The starting design was a nanobody (VHH) modelled against turkey Armadillo repeat-containing protein 1, or possibly a single domain of it.

Target sequence: MNSTMSEEPDALSVVNQLRDLAADPLNRRAIVQDQGCLPGLILFLDHPSPPVVHSALLALRYLAECRANREKMKGELGMMLSLQNVIQK

Starting nanobody: QVQLQESGGGLVQAGGSLRLSCTASGRTLYLQSMGWFRQAPGKDREFVAAINLRSGSTDNAGSVKGRFTISRDNAKNTVYLQMNSLKPEDTAVYYCAASLLTTPRAPRLYVYWGQGTQVTVSS

This is the structural model for those sequences.
């Protein structure tokens, strides 16, 4: 076994840090405008660990409290929800 | 659980050069960028430069554009700030910082910080 690989950072630590950043209203615009953060948070919603999904949802809720973010977030989330609706039909 | 260690600060005459180093250790896999901020006495921390750890793209503050260059050595988990044509107004404590975002400019968007290294530029 390769013991040097067992200490990789986990998804929970990353998503909790993003949630904590998003909790500050001053950060919300910059987080959504970042090229990778919003797509990454949405991908965490598919994570098998419930605490990871919970923290990602909280982060997204914080980001949506900034009105300027809502159009971009609606577009990204709307595409995921549209795919979900097609599958359910 | 990321530790950042700066080195390379010191005293230099105006027009001179210094190279700062910052080595990251710990859970570095999810870091997206590293950068440098500086703080002169009585002032807020000011963005200097940042590098995207995945692409190598850089962003420099206007006040240092053309004089400072940020770079990265992936094998060593180290970023560098090459500071040329130094001026007395560059005197500050320089802090290394790391972020989960791609090269943000605001200090509050950086999660991990080094202890700082003093750069003093004399006339």
């Amino acid at each position: 076994m390769n013991s040097t690989m067992s200490e990789e950072p986990d998804a929970l630590s990353v998503v909790n840090q993003l949630r904590d950043l998003a909790a500050d209203p001053l950060n919300r615009r910059a987080i959504v405008q970042d090229q990778g953060c919003l797509p990454g948070l949405i991908l965490f919603l598919d994570h098998p660990s419930p605490p990871v999904v919970h923290s990602a949802l909280l982060a997204l809720r914080y980001l949506a409290e900034c009105r300027a973010n809502r159009e971009k977030m609606k577009g990204e989330l709307g595409m995921m929800l549209s795919l979900q609706n097609v599958i359910q039909k | 659980q990321v530790q950042l260690q700066e080195s390379g600060g010191g005293l230099v005459q105006a027009g001179g050069s210094l190279r700062l180093s910052c080595t990251a250790s710990g859970r570095t896999l999810y870091l997206q960028s590293m950068g440098w901020f500086r703080q002169a006495p009585g002032k807020d921390r000011e963005f200097v430069a940042a590098i995207n750890l995945r692409s190598g793209s850089t962003d420099n503050a206007g006040s240092v554009k053309g004089r400072f260059t940020i770079s990265r050595d992936n094998a060593k988990n180290t970023v560098y700030l090459q500071m040329n044509s130094l001026k007395p107004e560059d005197t500050a404590v320089y802090y290394c910082a790391a972020s989960l975002l791609t090269t943000p400019r605001a200090p509050r968007l950086y999660v991990y910080w080094g202890q700082g290294t003093q750069v003093t530029v004399s006339s």

Residues are numbered sequentially along each chain, not by an antibody scheme. The nanobody sat on a mostly helical surface, chiefly through CDR3. Its Leu100, Leu101, Leu109 and Val111 lay against target residues including Leu18, Leu21, Ala30 and Ile31, while its Thr102, Arg108 and Tyr112 supplied hydrogen bonds. From CDR1, Tyr30 rested on the target's Asp10 and Val14.

All structures and binding changes here were computed, and none was checked by experiment. Each round mutated the incumbent, the best design up to that point, and was judged against it.

## Round 1: Leu100Ile/Leu101Phe

Leu100Ile/Leu101Phe came out far behind in the prediction. Leu100 had rested on the target's Gln17 and Leu18, and Leu101 on its Ile31, Asp34 and Cys37. The variant could not be placed reliably. Both replacements were hydrophobic, so altered branching or bulk may have spoiled the fit.

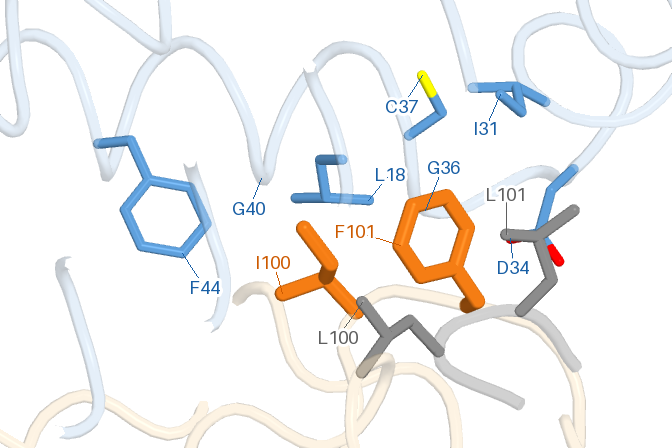
Leu100Ile/Leu101Phe near target Leu18, Ile31, Asp34 and Cys37, with old side chains gray, new ones orange and target residues blue. Throughout, dashed lines are the polar contacts of just the one model drawn; the text goes by what most predictions agree on, which may be fewer bonds.

## Round 2: Arg27Ser/Tyr112Asn

Arg27Ser/Tyr112Asn improved predicted binding and became the incumbent. In CDR1, Arg27 had only grazed the target around Asp10, whereas the short serine hydrogen-bonded to that aspartate. Asn112 gave up the tyrosine's hydrogen bond to target Gln17. The new bond may have outweighed that loss, but neither mutation was tested alone.

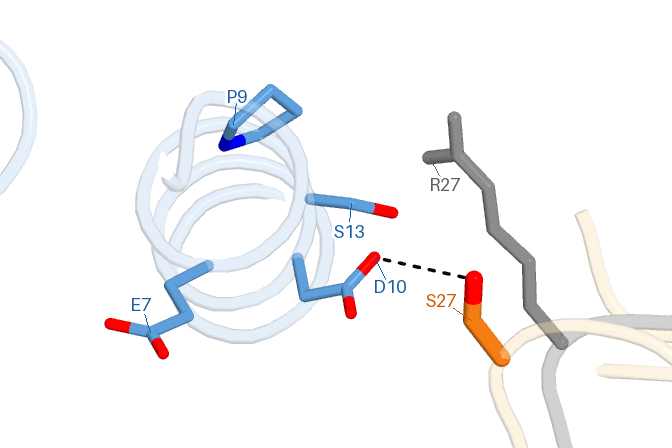
Arg27Ser beside target Glu7, Pro9, Asp10 and Ser13.

## Round 3: Tyr30Ala/Arg108Leu

Tyr30Ala/Arg108Leu was much less likely to bind, by the model. Tyr30 had covered the target's Asp10, Ala11 and Val14, and Arg108 had hydrogen-bonded to its Asn27 and Leu26 backbone. No dependable pose emerged. Alanine lacks the ring and leucine's side chain cannot hydrogen-bond, so either loss could have mattered.

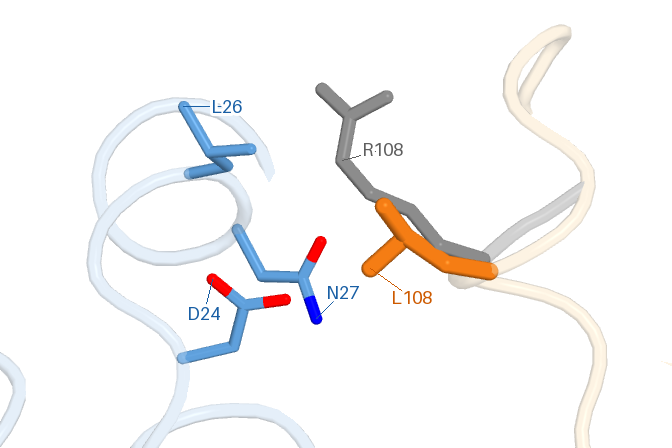
Arg108Leu, laid onto the earlier design's pose, near target Asp24, Leu26 and Asn27.

## Round 4: Leu101Val/Val111Ser

Predicted binding fell sharply with Leu101Val/Val111Ser. Leu101 had reached the target's Ala30, Ile31, Asp34 and Cys37, while Val111 lay on its Gln17 and Leu21. The model found no convincing placement, perhaps because a shorter side chain and a polar one left hydrophobic surface poorly covered.

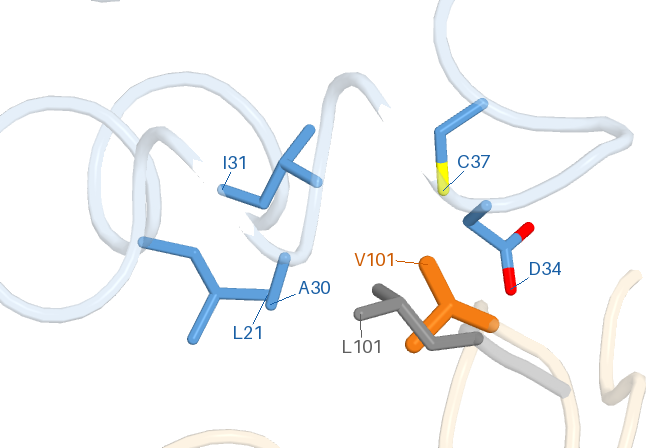
Leu101Val, laid onto the earlier design's pose, near target Ala30, Ile31, Asp34 and Cys37.

## Round 5: Tyr30His/Arg108Leu

Tyr30His/Arg108Leu was expected to be a far weaker binder. Histidine offered a smaller, more polar ring where tyrosine had met target Val14, and leucine again removed the arginine's hydrogen-bonding group. The pose was uncertain. Sharing Arg108Leu with round 3 cast suspicion on that mutation without isolating it.

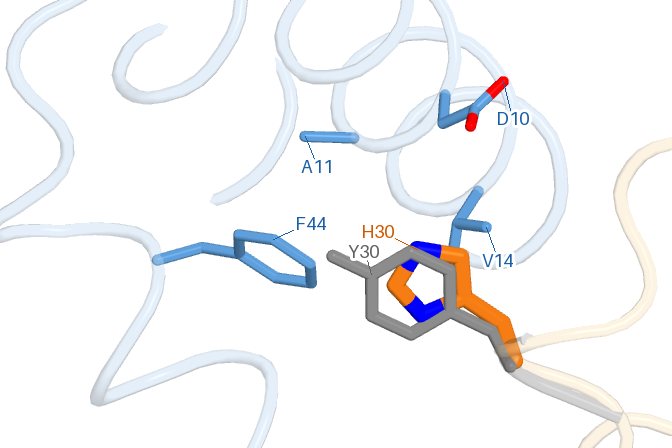
Tyr30His, laid onto the earlier design's pose, near target Asp10, Ala11, Val14 and Phe44.

## Round 6: Ser27Arg/Leu31Asn

Ser27Arg/Leu31Asn left the nanobody well behind the incumbent in the prediction. Arg27 replaced serine's hydrogen bond to target Asp10 with a salt bridge, and binder position 31 made no lasting contact before or after. These contacts did not explain the drop, though Leu31 may have supported the shape of CDR1.

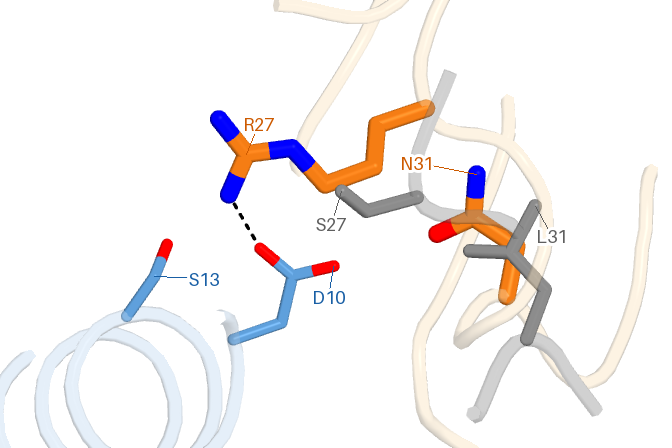
Ser27Arg/Leu31Asn with target Asp10 and Ser13.

## Round 7: Leu101Val/Leu109Phe

With Leu101Val/Leu109Phe, predicted binding was greatly reduced. The leucines had lain on neighbouring patches, both touching target Ala30, with Leu109 also on target Asn27. Shortening one and enlarging the other left no trustworthy pose, suggesting that this surface was sensitive to side-chain shape.

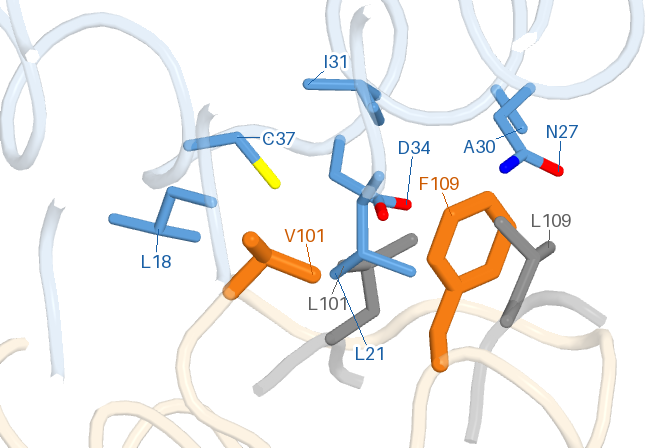
Leu101Val/Leu109Phe near target Asn27, Ala30, Ile31 and Cys37.

## Round 8: Leu100His/Leu109Asn

By the model, Leu100His/Leu109Asn made binding far less likely. In the incumbent, Leu100 covered the target's Val14 and Leu18, and Leu109 its Asn27 and Ala30. The variant had no clear placement. Polar groups are costly to bury without partners, which may have counted against both replacements.

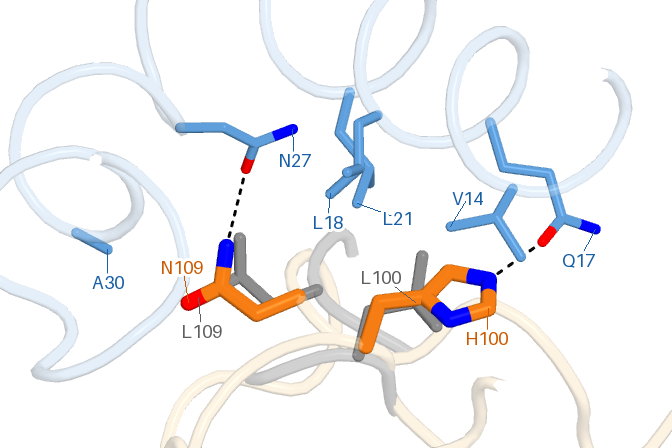
Leu100His/Leu109Asn near target Val14, Leu18, Asn27 and Ala30.

## Round 9: Tyr30Phe/Leu100Tyr

Tyr30Phe/Leu100Tyr came out ahead in the prediction and was carried forward. Phe30, lacking the hydroxyl, kept contact with target Val14 and traded Asp10 and Ala11 for Phe44, a more hydrophobic setting. Tyr100 retained the leucine's contacts with target Val14 and Leu18, and also lay against and hydrogen-bonded to Gln17.

Elsewhere, the binder's Ser27 now nestled against target Asp10, and its Gln32 gained a hydrogen bond to target Asp34. Either ring, or both, could have driven the gain.

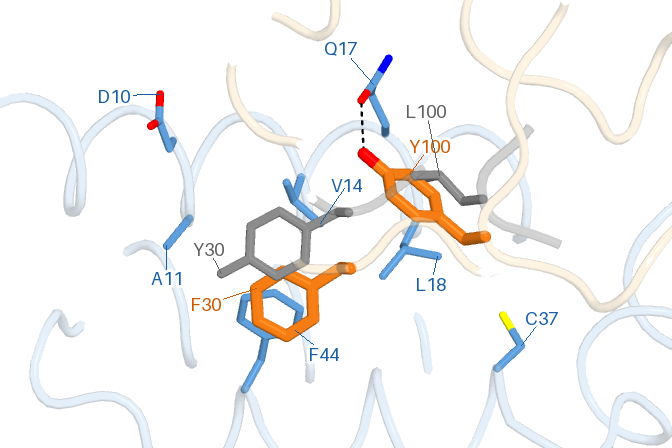
Tyr30Phe/Leu100Tyr with target Val14, Gln17, Leu18 and Phe44.

## Round 10: Ser27Lys/Ser33Ala

Ser27Lys/Ser33Ala was expected to be a weaker binder. Lys27 still touched target Asp10 but lost serine's hydrogen bond and formed no salt bridge. Binder position 33 had no stable contact either way, yet neighbouring Gln32 lost its bond to target Asp34, possibly through a shift in the loop.

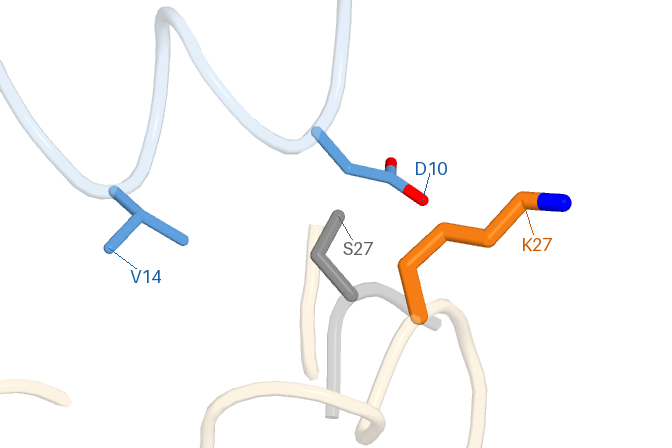
Ser27Lys beside target Asp10 and Val14.

## Round 11: Ser27Ala/Leu109Gly

Ser27Ala/Leu109Gly cut predicted binding steeply. Alanine removed the hydroxyl suited to target Asp10, and glycine removed the whole side chain that had covered target Asn27 and Ala30. Glycine may also have loosened CDR3, but with no reliable pose this remained an inference.

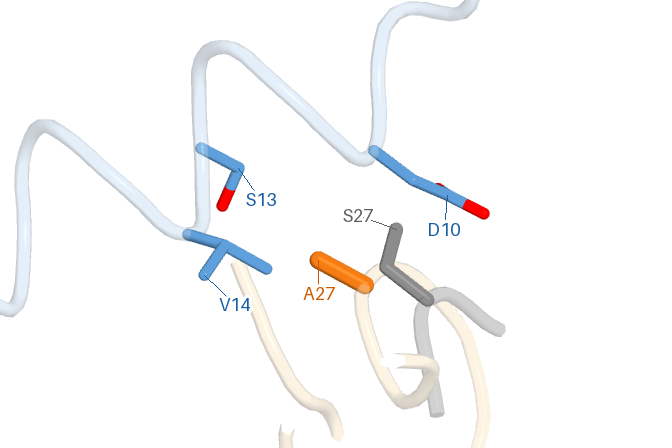
Ser27Ala beside target Asp10, Ser13 and Val14.

## Round 12: Val111Thr/Asn112His

The prediction put Val111Thr/Asn112His far behind. Thr111 kept valine's contact with target Leu21 but not Gln17. His112 hydrogen-bonded to that glutamine, which Asn112 had only brushed, while the binder's Gln32 lost its bond to target Asp34. The added bond was evidently not enough, and threonine's hydroxyl may have suited the leucine poorly.

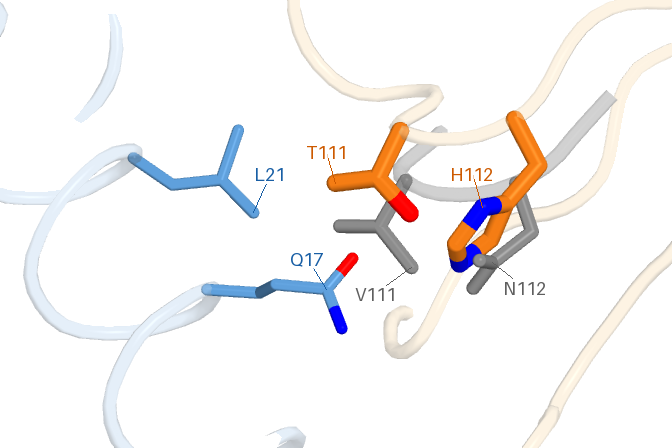
Val111Thr/Asn112His with target Gln17 and Leu21.

## Round 13: Ser27Arg/Gln32Asn

Predicted binding was reduced by Ser27Arg/Gln32Asn. Arg27 formed a salt bridge with target Asp10 in place of serine's hydrogen bond. Asn32 lost glutamine's bond to target Asp34 and its contact with Gly36, plausibly because it was a methylene too short.

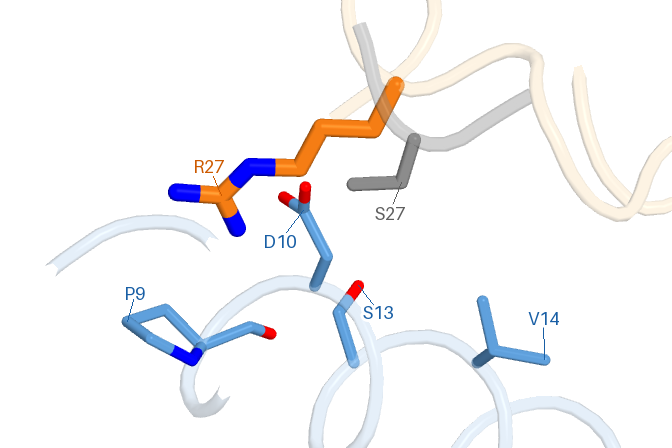
Ser27Arg beside target Pro9, Asp10, Ser13 and Val14.

## Round 14: Phe30Ile/Asn112Lys

Phe30Ile/Asn112Lys was expected to bind much more weakly, and its pose was unresolved. Isoleucine may have been unable to span the target's Val14 and Phe44 as the flat ring had. Lysine also introduced a charge where Asn112 had skimmed target Gln17, so the cause was ambiguous.

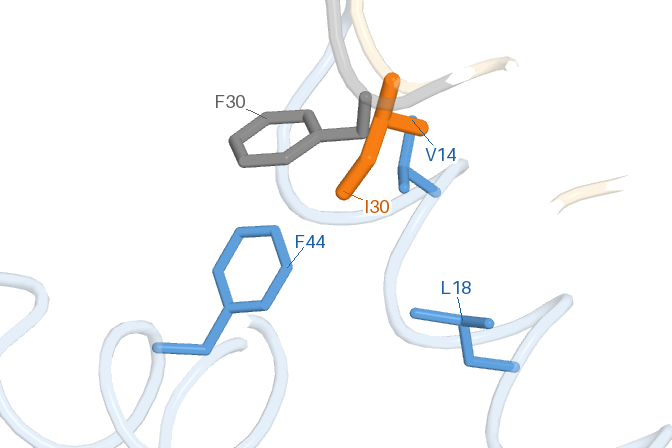
Phe30Ile near target Val14, Leu18 and Phe44.

## Round 15: Leu109Asn/Val111Pro

The model rated Leu109Asn/Val111Pro far less likely to bind and could not settle its position. Asparagine replaced the hydrophobic cover on target Asn27 and Ala30. Proline, which restricts the backbone, may have distorted the loop where valine had met target Gln17 and Leu21.

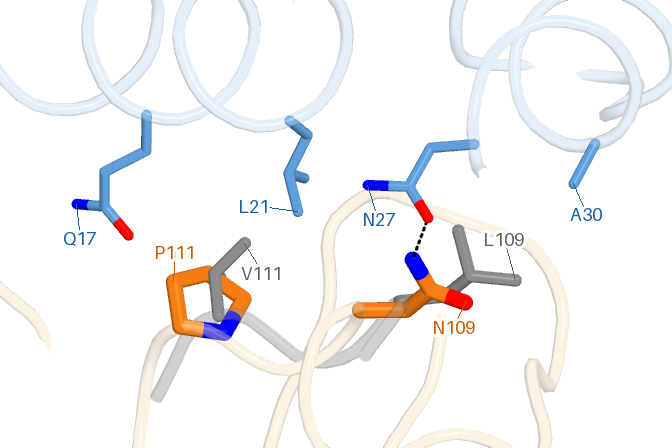
Leu109Asn/Val111Pro near target Gln17, Leu21, Asn27 and Ala30.

## Round 16: Ser27Gly/Thr102Ala

Ser27Gly/Thr102Ala brought a large drop in predicted binding. Gly27 no longer engaged target Asp10. Ala102 preserved the backbone hydrogen bond to target Asp34 but lost threonine's side-chain bond and close fit there. Each aspartate had lost a hydroxyl partner, a likely reason for the decline.

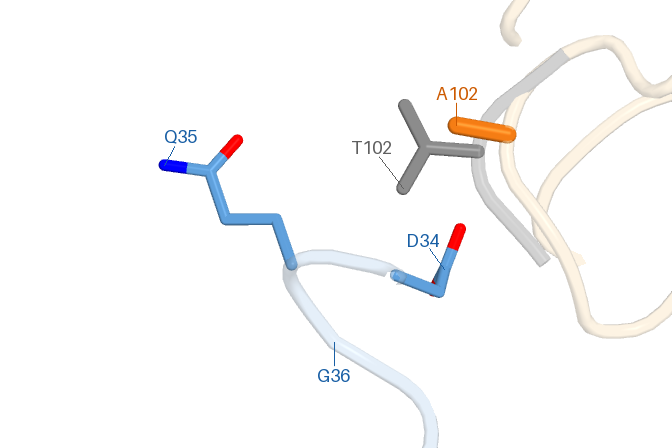
Thr102Ala beside target Asp34, Gln35 and Gly36.

## Round 17: Ser27Lys/Met34Val

Ser27Lys/Met34Val was expected to be a stronger binder and became the incumbent. Lys27 stayed against target Asp10 and exchanged serine's hydrogen bond for a salt bridge. Binder position 34 had no persistent target contact as methionine or valine. The same lysine had formed no bridge in round 10, so the accompanying mutation seemed to matter, perhaps by influencing how CDR1 sat.

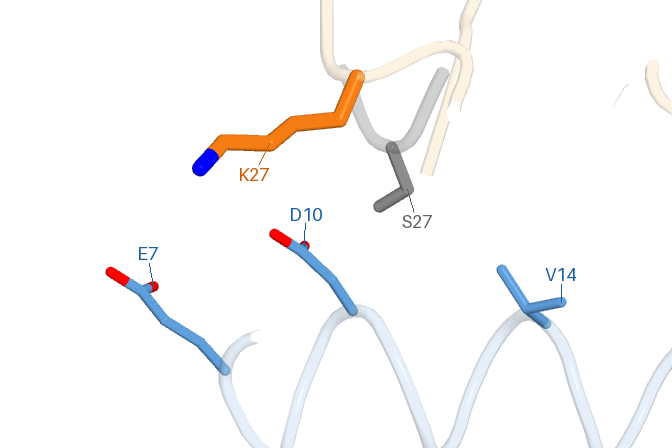
Ser27Lys beside target Glu7, Asp10 and Val14.

## What the predictions favored

The round 17 design was the best overall, far ahead of the start in the prediction and with a confidently modelled interface. Its net mutations were Arg27Lys/Tyr30Phe/Met34Val/Leu100Tyr/Tyr112Asn.

Final nanobody: QVQLQESGGGLVQAGGSLRLSCTASGKTLFLQSVGWFRQAPGKDREFVAAINLRSGSTDNAGSVKGRFTISRDNAKNTVYLQMNSLKPEDTAVYYCAASYLTTPRAPRLYVNWGQGTQVTVSS

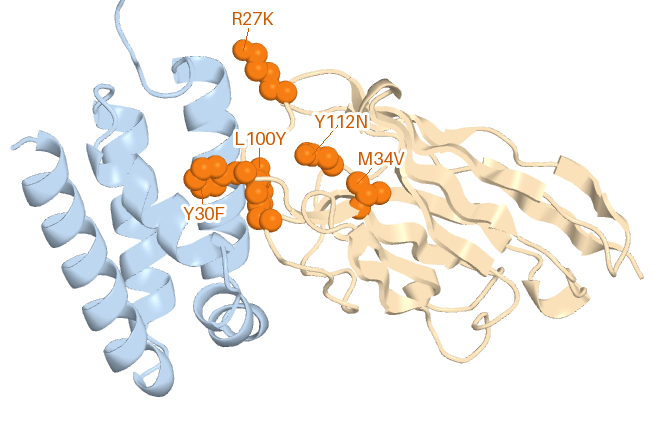
The final complex, with the target pale blue, the binder pale orange and side chains that differ from the start as orange spheres.

Because mutations came in pairs, preferences at individual positions remained inferences. The predictions favored a hydrophobic centre: binder Phe30 on target Val14 and Phe44, and binder Tyr100 on target Val14 and Leu18, with a hydrogen bond to Gln17. They also favored keeping the binder's Leu101, Leu109 and Val111 over the target's Leu21, Ala30 and Ile31. Every variant that resized these three or made them polar fell far behind.

Around that centre, the model preferred polar partners: binder Gln32 and Thr102 for target Asp34, binder Arg108 for target Asn27, and serine or, alongside Val34, lysine at binder position 27 for target Asp10. Binder Asn112 sufficed, hydrogen-bonding to target Gln17 in the final model. The predictions argued against stripping these polar groups, or giving up hydrophobic fit for an extra hydrogen bond, and a salt bridge to target Asp10 did not by itself ensure a gain.